Nanobody variants against a Rhodocyclales ribonuclease P protein

The target was the ribonuclease P protein component from Rhodocyclales: MSRVHQAEQAAVVSYAYPRTYRLCKTDDYSSVFAFRKAIRGRYFMLHYRPNGGSSARFGAVIAKRLAKRAVQRNLLKRLGRETFRLRRDDLPGCDLILRLNASVKGASKAQLREDIVTLLQRLPR

The starting nanobody, numbered sequentially along its chain, was: QVQLVESGGGMVQPGGSLRLSCAASGFTFSNYGMSWVRRAPGKGPEWVSYIHSEYDVIIYADSVKGRFTISRDNAKNTLYLQMNSLKPEDTALYYCARTDGIDGRIRTYWGQGTQVTVSS

Predicted structure:
């Protein structure tokens, strides 16, 4: 059922995550945080701001104090991007920031992904 | 009244360092994300860095990553930008900024700016 393997996933994520779906500029991030809307999950917070368009855009922020190793931070960012990419046609036109808000010690990849999926499903329509 | 006062600008040679400060007053500083924004001659504004202490968020523009460090001291209501390895293209008027969402609209409060000149 998976359309992507891990090495191909890295390359496909790079292709399939074009600028139109990505928060790229610092003022994009500041604008979402300034809107002050967020949904709390078990491990993550999802900050959001309606963008007036038909497509969602996504960025992820993983604080070093919650994930000290760069490999771990990159893995969490990739998980967020992958989950967003696979569901983006079902999302409202919002700019989104996924932010790590709790320790992930003891969490499986499946638990983290389900937290992100639940957050995306809870976005207001 | 929101007030933001920048200082610490000056003239420096390429490869040099400067530390900018922004004194904030008229609002509860710790509740807000803060930005450094620069405007080079003949160019539009560029958001170079953002920090939000409550969310533990720090973001840099690609052009300054690894060279600039944003920080804040909430007890002193002060925002900082440590600028290392400065380049001529960093020459700009640097502003401290606070961005708010109000009634679904984004509003940005600015200081007067402090000039940074990097001459070779």
């Amino acid at each position: 059922m998976s359309r992507v393997h891990q090495a191909e996933q890295a390359a496909v994520v790079s292709y399939a995550y074009p600028r139109t779906y990505r928060l790229c500029k610092t003022d994009d991030y500041s604008s979402v945080f300034a809107f002050r809307k967020a949904i709390r999950g078990r491990y993550f917070m999802l900050h959001y701001r309606p963008n007036g368009g038909s497509s969602a855009r996504f960025g992820a922020v993983i604080a070093k104090r919650l994930a000290k190793r760069a490999v771990q931070r990159n893995l969490l960012k990739r998980l967020g991007r992958e989950t967003f990419r696979l569901r983006r046609d079902d999302l409202p036109g919002c700019d989104l920031i996924l932010r790590l808000n709790a320790s992930v010690k003891g969490a499986s990849k499946a638990q983290l992904r389900e937290d992100i999926v639940t957050l995306l499903q809870r976005l207001p329509r | 009244q929101v007030q933001l006062v920048e200082s610490g600008g000056g003239m420096v040679q390429p490869g040099g360092s400067l530390r900018l400060s922004c004194a904030a007053s008229g609002f509860t500083f710790s509740n807000y994300g803060m930005s450094w924004v620069r405007r080079a001659p003949g160019k539009g504004p560029e958001w170079v860095s953002y920090i939000h202490s409550e969310y533990d968020v720090i973001i840099y523009a690609d052009s300054v990553k690894g060279r600039f460090t944003i920080s804040r001291d909430n007890a002193k209501n002060t925002l900082y930008l440590q600028m290392n390895s400065l380049k001529p293209e960093d020459t700009a008027l640097y502003y401290c900024a606070r961005t708010d969402g109000i009634d679904g609209r984004i509003r940005t409060y600015w200081g007067q700016g402090t000039q940074v000149t990097v001459s070779s």

All structures and outcomes here were predicted by computation, and none was measured in an experiment.

1. Note on I59E: predicted binding went down sharply from the starting design. I59, in the binder's CDR2, had rested against T26 and Y29 on a target helix, and with glutamate there the model could not place the nanobody reliably. A carboxylate is costly to shield from water without a compensating partner, which probably made it a poor substitute for a hydrophobic side chain.

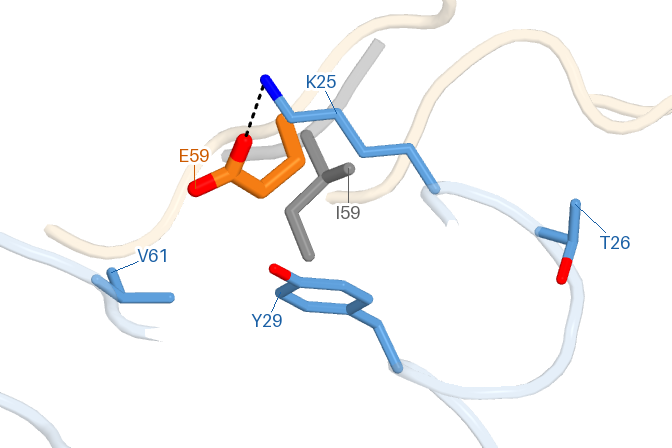
I59E beside target K25, T26, Y29 and V61, with the old side chain in gray, the new one in orange and target residues in blue. These views use one predicted model apiece and draw its polar contacts as dashes; some don't hold up in repeat predictions, and the text doesn't count them.

2. From what the model said, D56W likely diminished binding by a wide margin relative to the start. In CDR2, D56 had touched A63 and R65 in a target loop and formed a salt bridge with that arginine. The variant had no dependable binding geometry. Tryptophan removed the negative charge and added considerable bulk, and either could have been responsible.

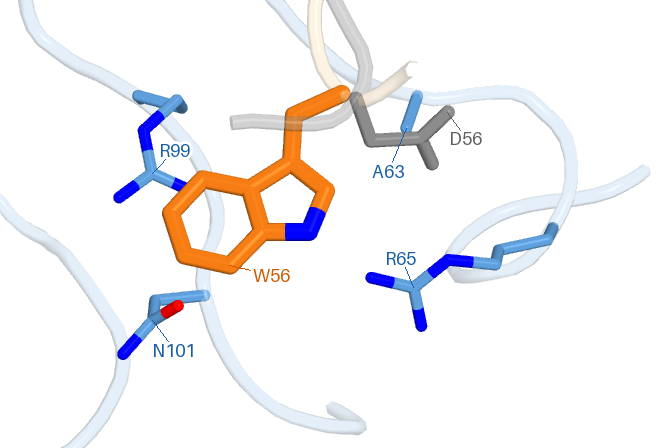
D56W overlaid on the earlier design's pose, with target A63, R65, R99 and N101.

3. For I106T, the predicted consequence was that binding worsened greatly, so the start remained the best design so far. The CDR3 isoleucine had lain against target S31 and R49, whereas the threonine variant gave no trustworthy complex. Even polar residues offer carbon surface for packing, and the smaller, more polar threonine may have covered it less well.

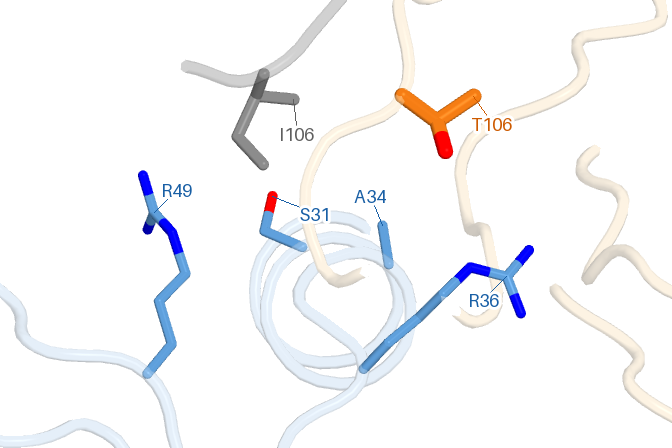
I106T overlaid on the earlier design's pose, with target S31, A34, R36 and R49.

4. Note on D56F: computed binding fell far below that of the start. Phenylalanine could not reproduce the aspartate's salt bridge to target R65, and the nanobody's placement again became uncertain. Since a smaller aromatic also fared badly, the trouble seemed to go beyond the sheer size of tryptophan.

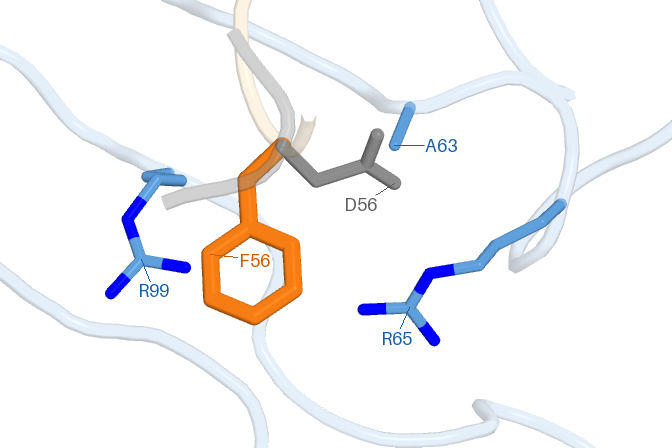
D56F overlaid on the earlier design's pose, with target A63, R65 and R99.

5. According to the model, G101Y likely enhanced binding over the start. G101 in CDR3 had made a backbone-to-backbone hydrogen bond with target A34, while the tyrosine packed against target A34, F35 and R49. Elsewhere, binder Y55 lost its backbone hydrogen bond to target R99, and binder D56 stopped packing against target R65 but kept the salt bridge. The surface covered by the new ring apparently outweighed those losses, and G101Y was carried forward.

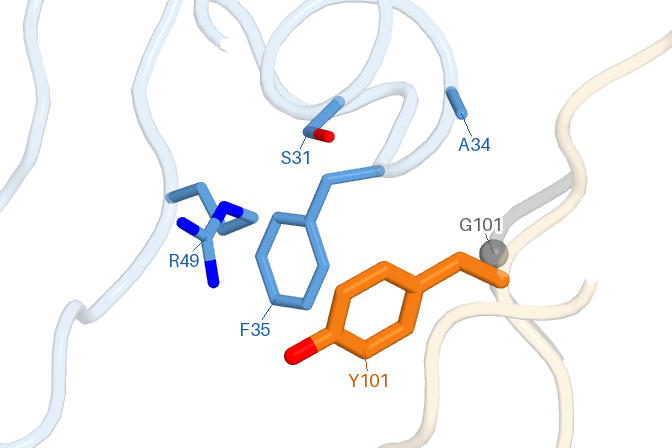
G101Y with target S31, A34, F35 and R49.

6. With H52N, made on the G101Y design, predicted binding worsened severely. The CDR2 histidine had leaned on F33 in the target helix, and no reliable pose emerged once it was replaced. Asparagine can mimic some of histidine's hydrogen bonding but has no aromatic ring, which suggested that ring contact with the phenylalanine mattered here.

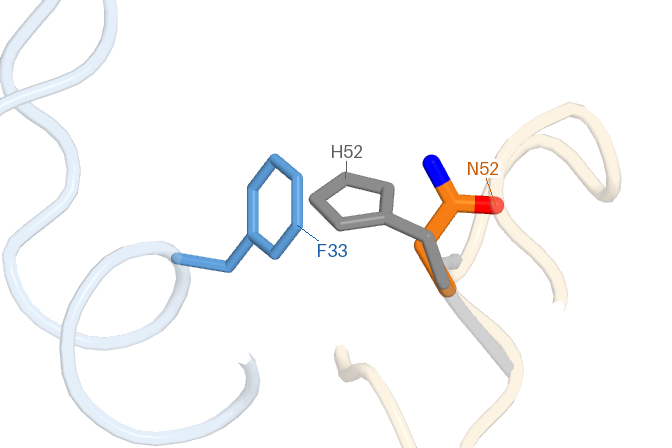
H52N overlaid on the earlier design's pose, with target F33.

7. The model indicated that V57F likely diminished binding greatly compared with the G101Y design. Binder V57, in CDR2, had nestled against target F33 and V61, and the phenylalanine variant could not be positioned with confidence. Both side chains are hydrophobic, so the likelier problem was shape: a space that suited valine may have had no room for a ring.

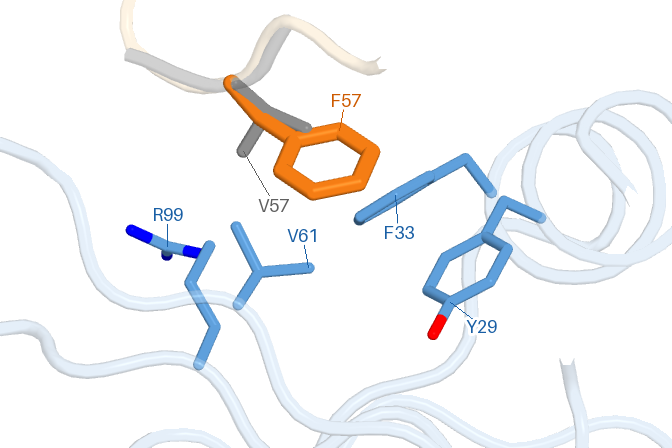
V57F overlaid on the earlier design's pose, with target Y29, F33, V61 and R99.

8. Note on D56S: expected binding dropped steeply from the best design so far. There, binder D56 still touched target A63 and paired with target R65, but serine left the complex poorly defined. Serine is small and polar, so crowding was an unlikely cause. Loss of the negative charge was the simplest explanation that also covered D56W and D56F.

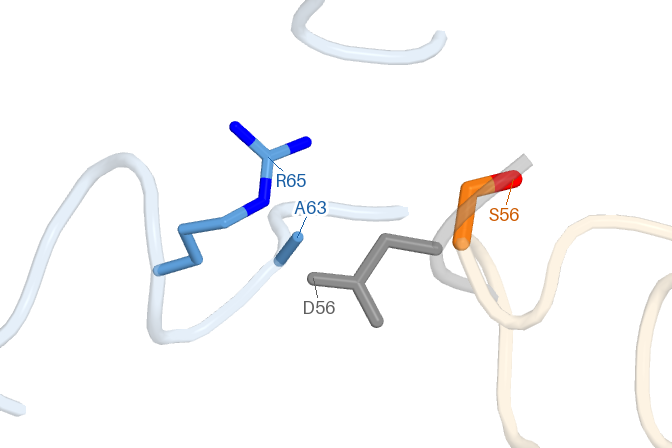
D56S overlaid on the earlier design's pose, with target A63 and R65.

9. From what the model said, S53D likely enhanced binding over G101Y alone. S53 in CDR2 had made no consistent contact with the target, whereas the aspartate formed a salt bridge with R36 in a target loop. The gain plausibly came from giving an unengaged position a complementary partner. S53D+G101Y became the best design so far.

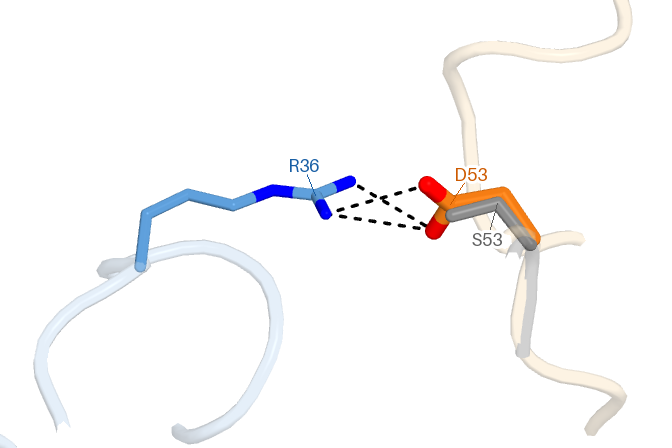
S53D with target R36.

10. When D53W replaced that new aspartate, predicted binding improved again. The salt bridge disappeared, and the tryptophan instead lay against target F33 and R36. An indole can pack with both a phenyl ring and an arginine side chain, and this broader contact may have been worth more than the ion pair. The design carried forward was now S53W+G101Y relative to the start.

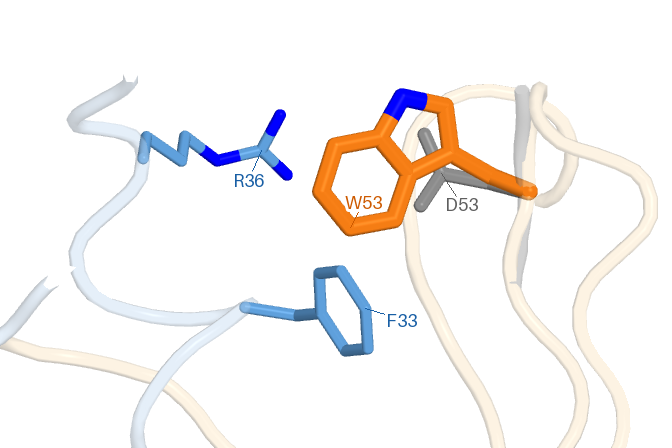
D53W with target F33 and R36.

11. Note on H52D: modelled binding went down heavily against S53W+G101Y. Binder H52 had still been in contact with target F33, and the aspartate variant produced no convincing pose. A charge beside a hydrophobic ring may have added a penalty, but neutral asparagine had also fared badly, so the missing histidine ring was the explanation that fitted both.

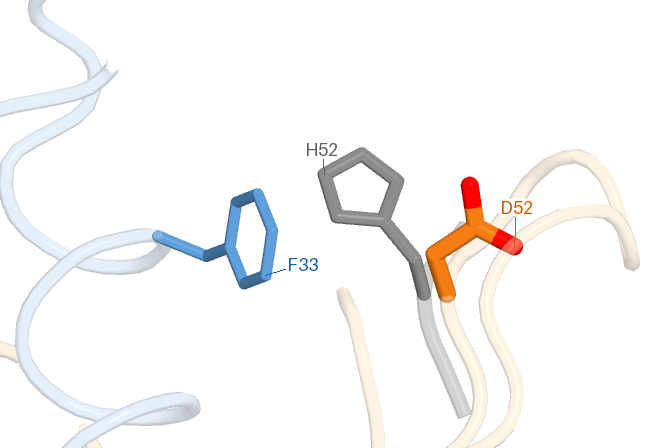
H52D overlaid on the earlier design's pose, with target F33.

12. By the model's account, Y55T likely diminished binding relative to the best design so far. The CDR2 tyrosine had packed against H47 and R99 on the target's strands, while threonine only grazed R99. Binder V57 picked up contact with target R99, apparently without making up the difference. Threonine was probably too short to reach across the surface that the ring had covered.

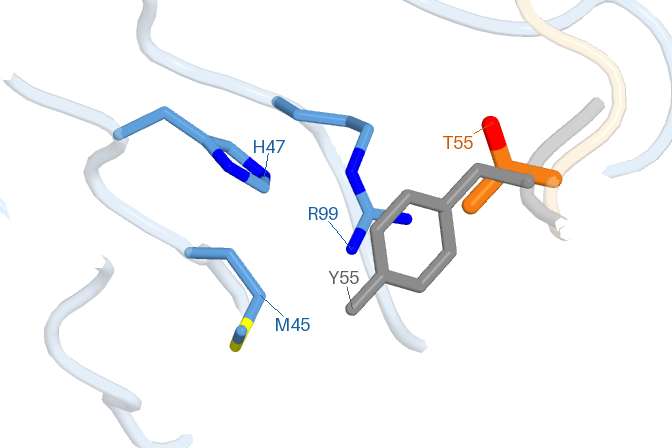
Y55T with target M45, H47 and R99.

13. For T99F, in the binder's CDR3, predicted binding was far worse than for S53W+G101Y. The threonine had only brushed target S30, S31 and A34. Phenylalanine packed against those same residues, and binder V57 gained contact with target R99, so the contacts did not explain the result. A large ring so close to the helix might have introduced strain, but that remained a guess.

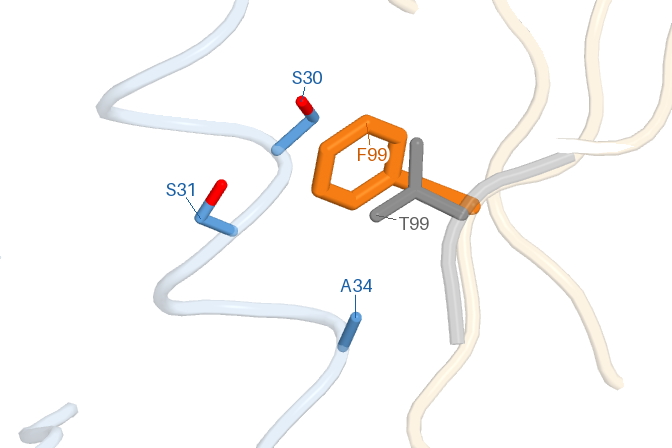
Binder T99F with target S30, S31 and A34.

14. Note on Y50L: computed binding went down from the best design so far. Y50 in CDR2 had sat against target S30 and F33, and leucine kept those partners while also reaching target Y29. The contacts alone therefore did not account for the decline. A flat aromatic ring may simply have matched this face of the helix better than a branched aliphatic side chain.

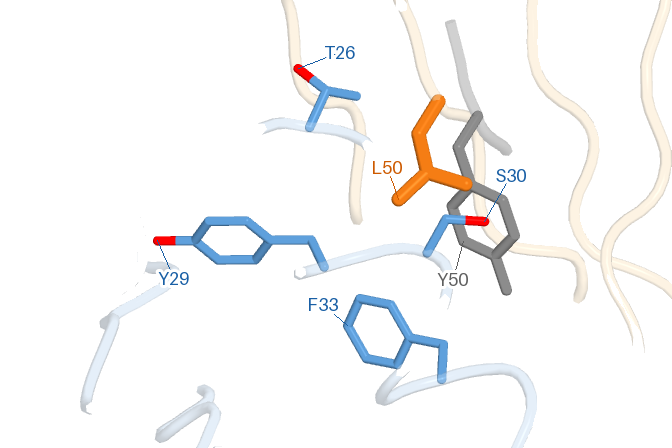
Y50L with target T26, Y29, S30 and F33.

15. From what the model said, D56W, this time made on S53W+G101Y, likely diminished binding. The aspartate's contact with target A63 and salt bridge with R65 gave way to tryptophan packing against target F33, H47 and R99. The nanobody shifted, and its Y55 lost contact with target H47 and R99. The tryptophan thus seemed to take over surface its neighbor had already covered while giving up the ion pair, and the mutation was not kept.

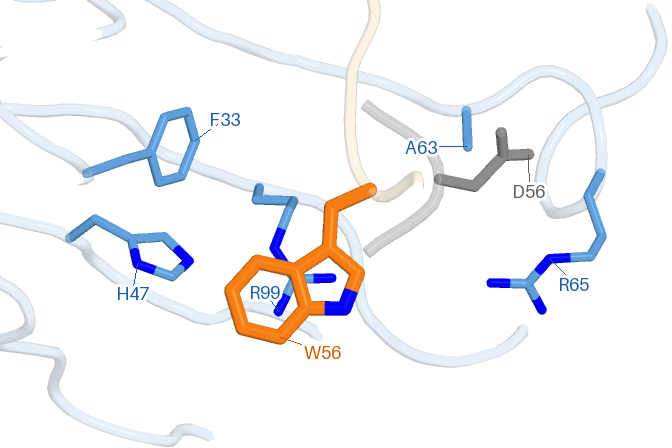
D56W with target F33, H47, A63, R65 and R99.

The best design overall was S53W+G101Y, which had a confidently modelled interface and was predicted to bind far better than the start: QVQLVESGGGMVQPGGSLRLSCAASGFTFSNYGMSWVRRAPGKGPEWVSYIHWEYDVIIYADSVKGRFTISRDNAKNTLYLQMNSLKPEDTALYYCARTDYIDGRIRTYWGQGTQVTVSS

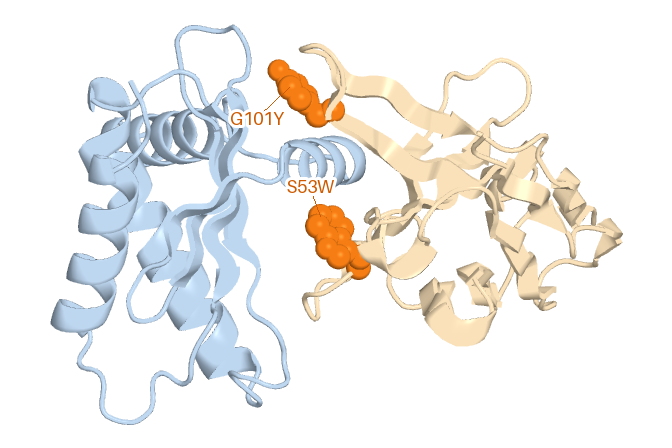
The whole final complex, with the target in pale blue, the binder in pale orange and the side chains of S53W+G101Y as orange spheres.

Taken together, the predictions favored a binder that surrounded target F33 with closely fitted, mostly aromatic side chains, supplied here by Y50, H52, W53 and V57 of CDR2. They favored isoleucine at binder position 59, against target T26 and Y29, and at position 106, against target S31. Tyrosine suited binder position 55, over target H47 and R99, and position 101, which rested on target F35 in the final model. Binder N31 made a backbone hydrogen bond to target R36, and framework W47 contacted target T26 and D27, but neither position was varied.

The target's arginines called for different partners in these predictions. Target R65 was best served by aspartate at binder position 56, whereas beside target R36 an aspartate at position 53 helped and a tryptophan helped more. The changes to avoid, as modelled, were removing the charge at binder position 56, taking away the rings at 50, 52 or 55, making 59 charged or 106 smaller and polar, and placing a bulky ring at 57 or 99. Added aromatics were favored only at 53 and 101, where the starting binder had small residues with no side-chain packing against the target.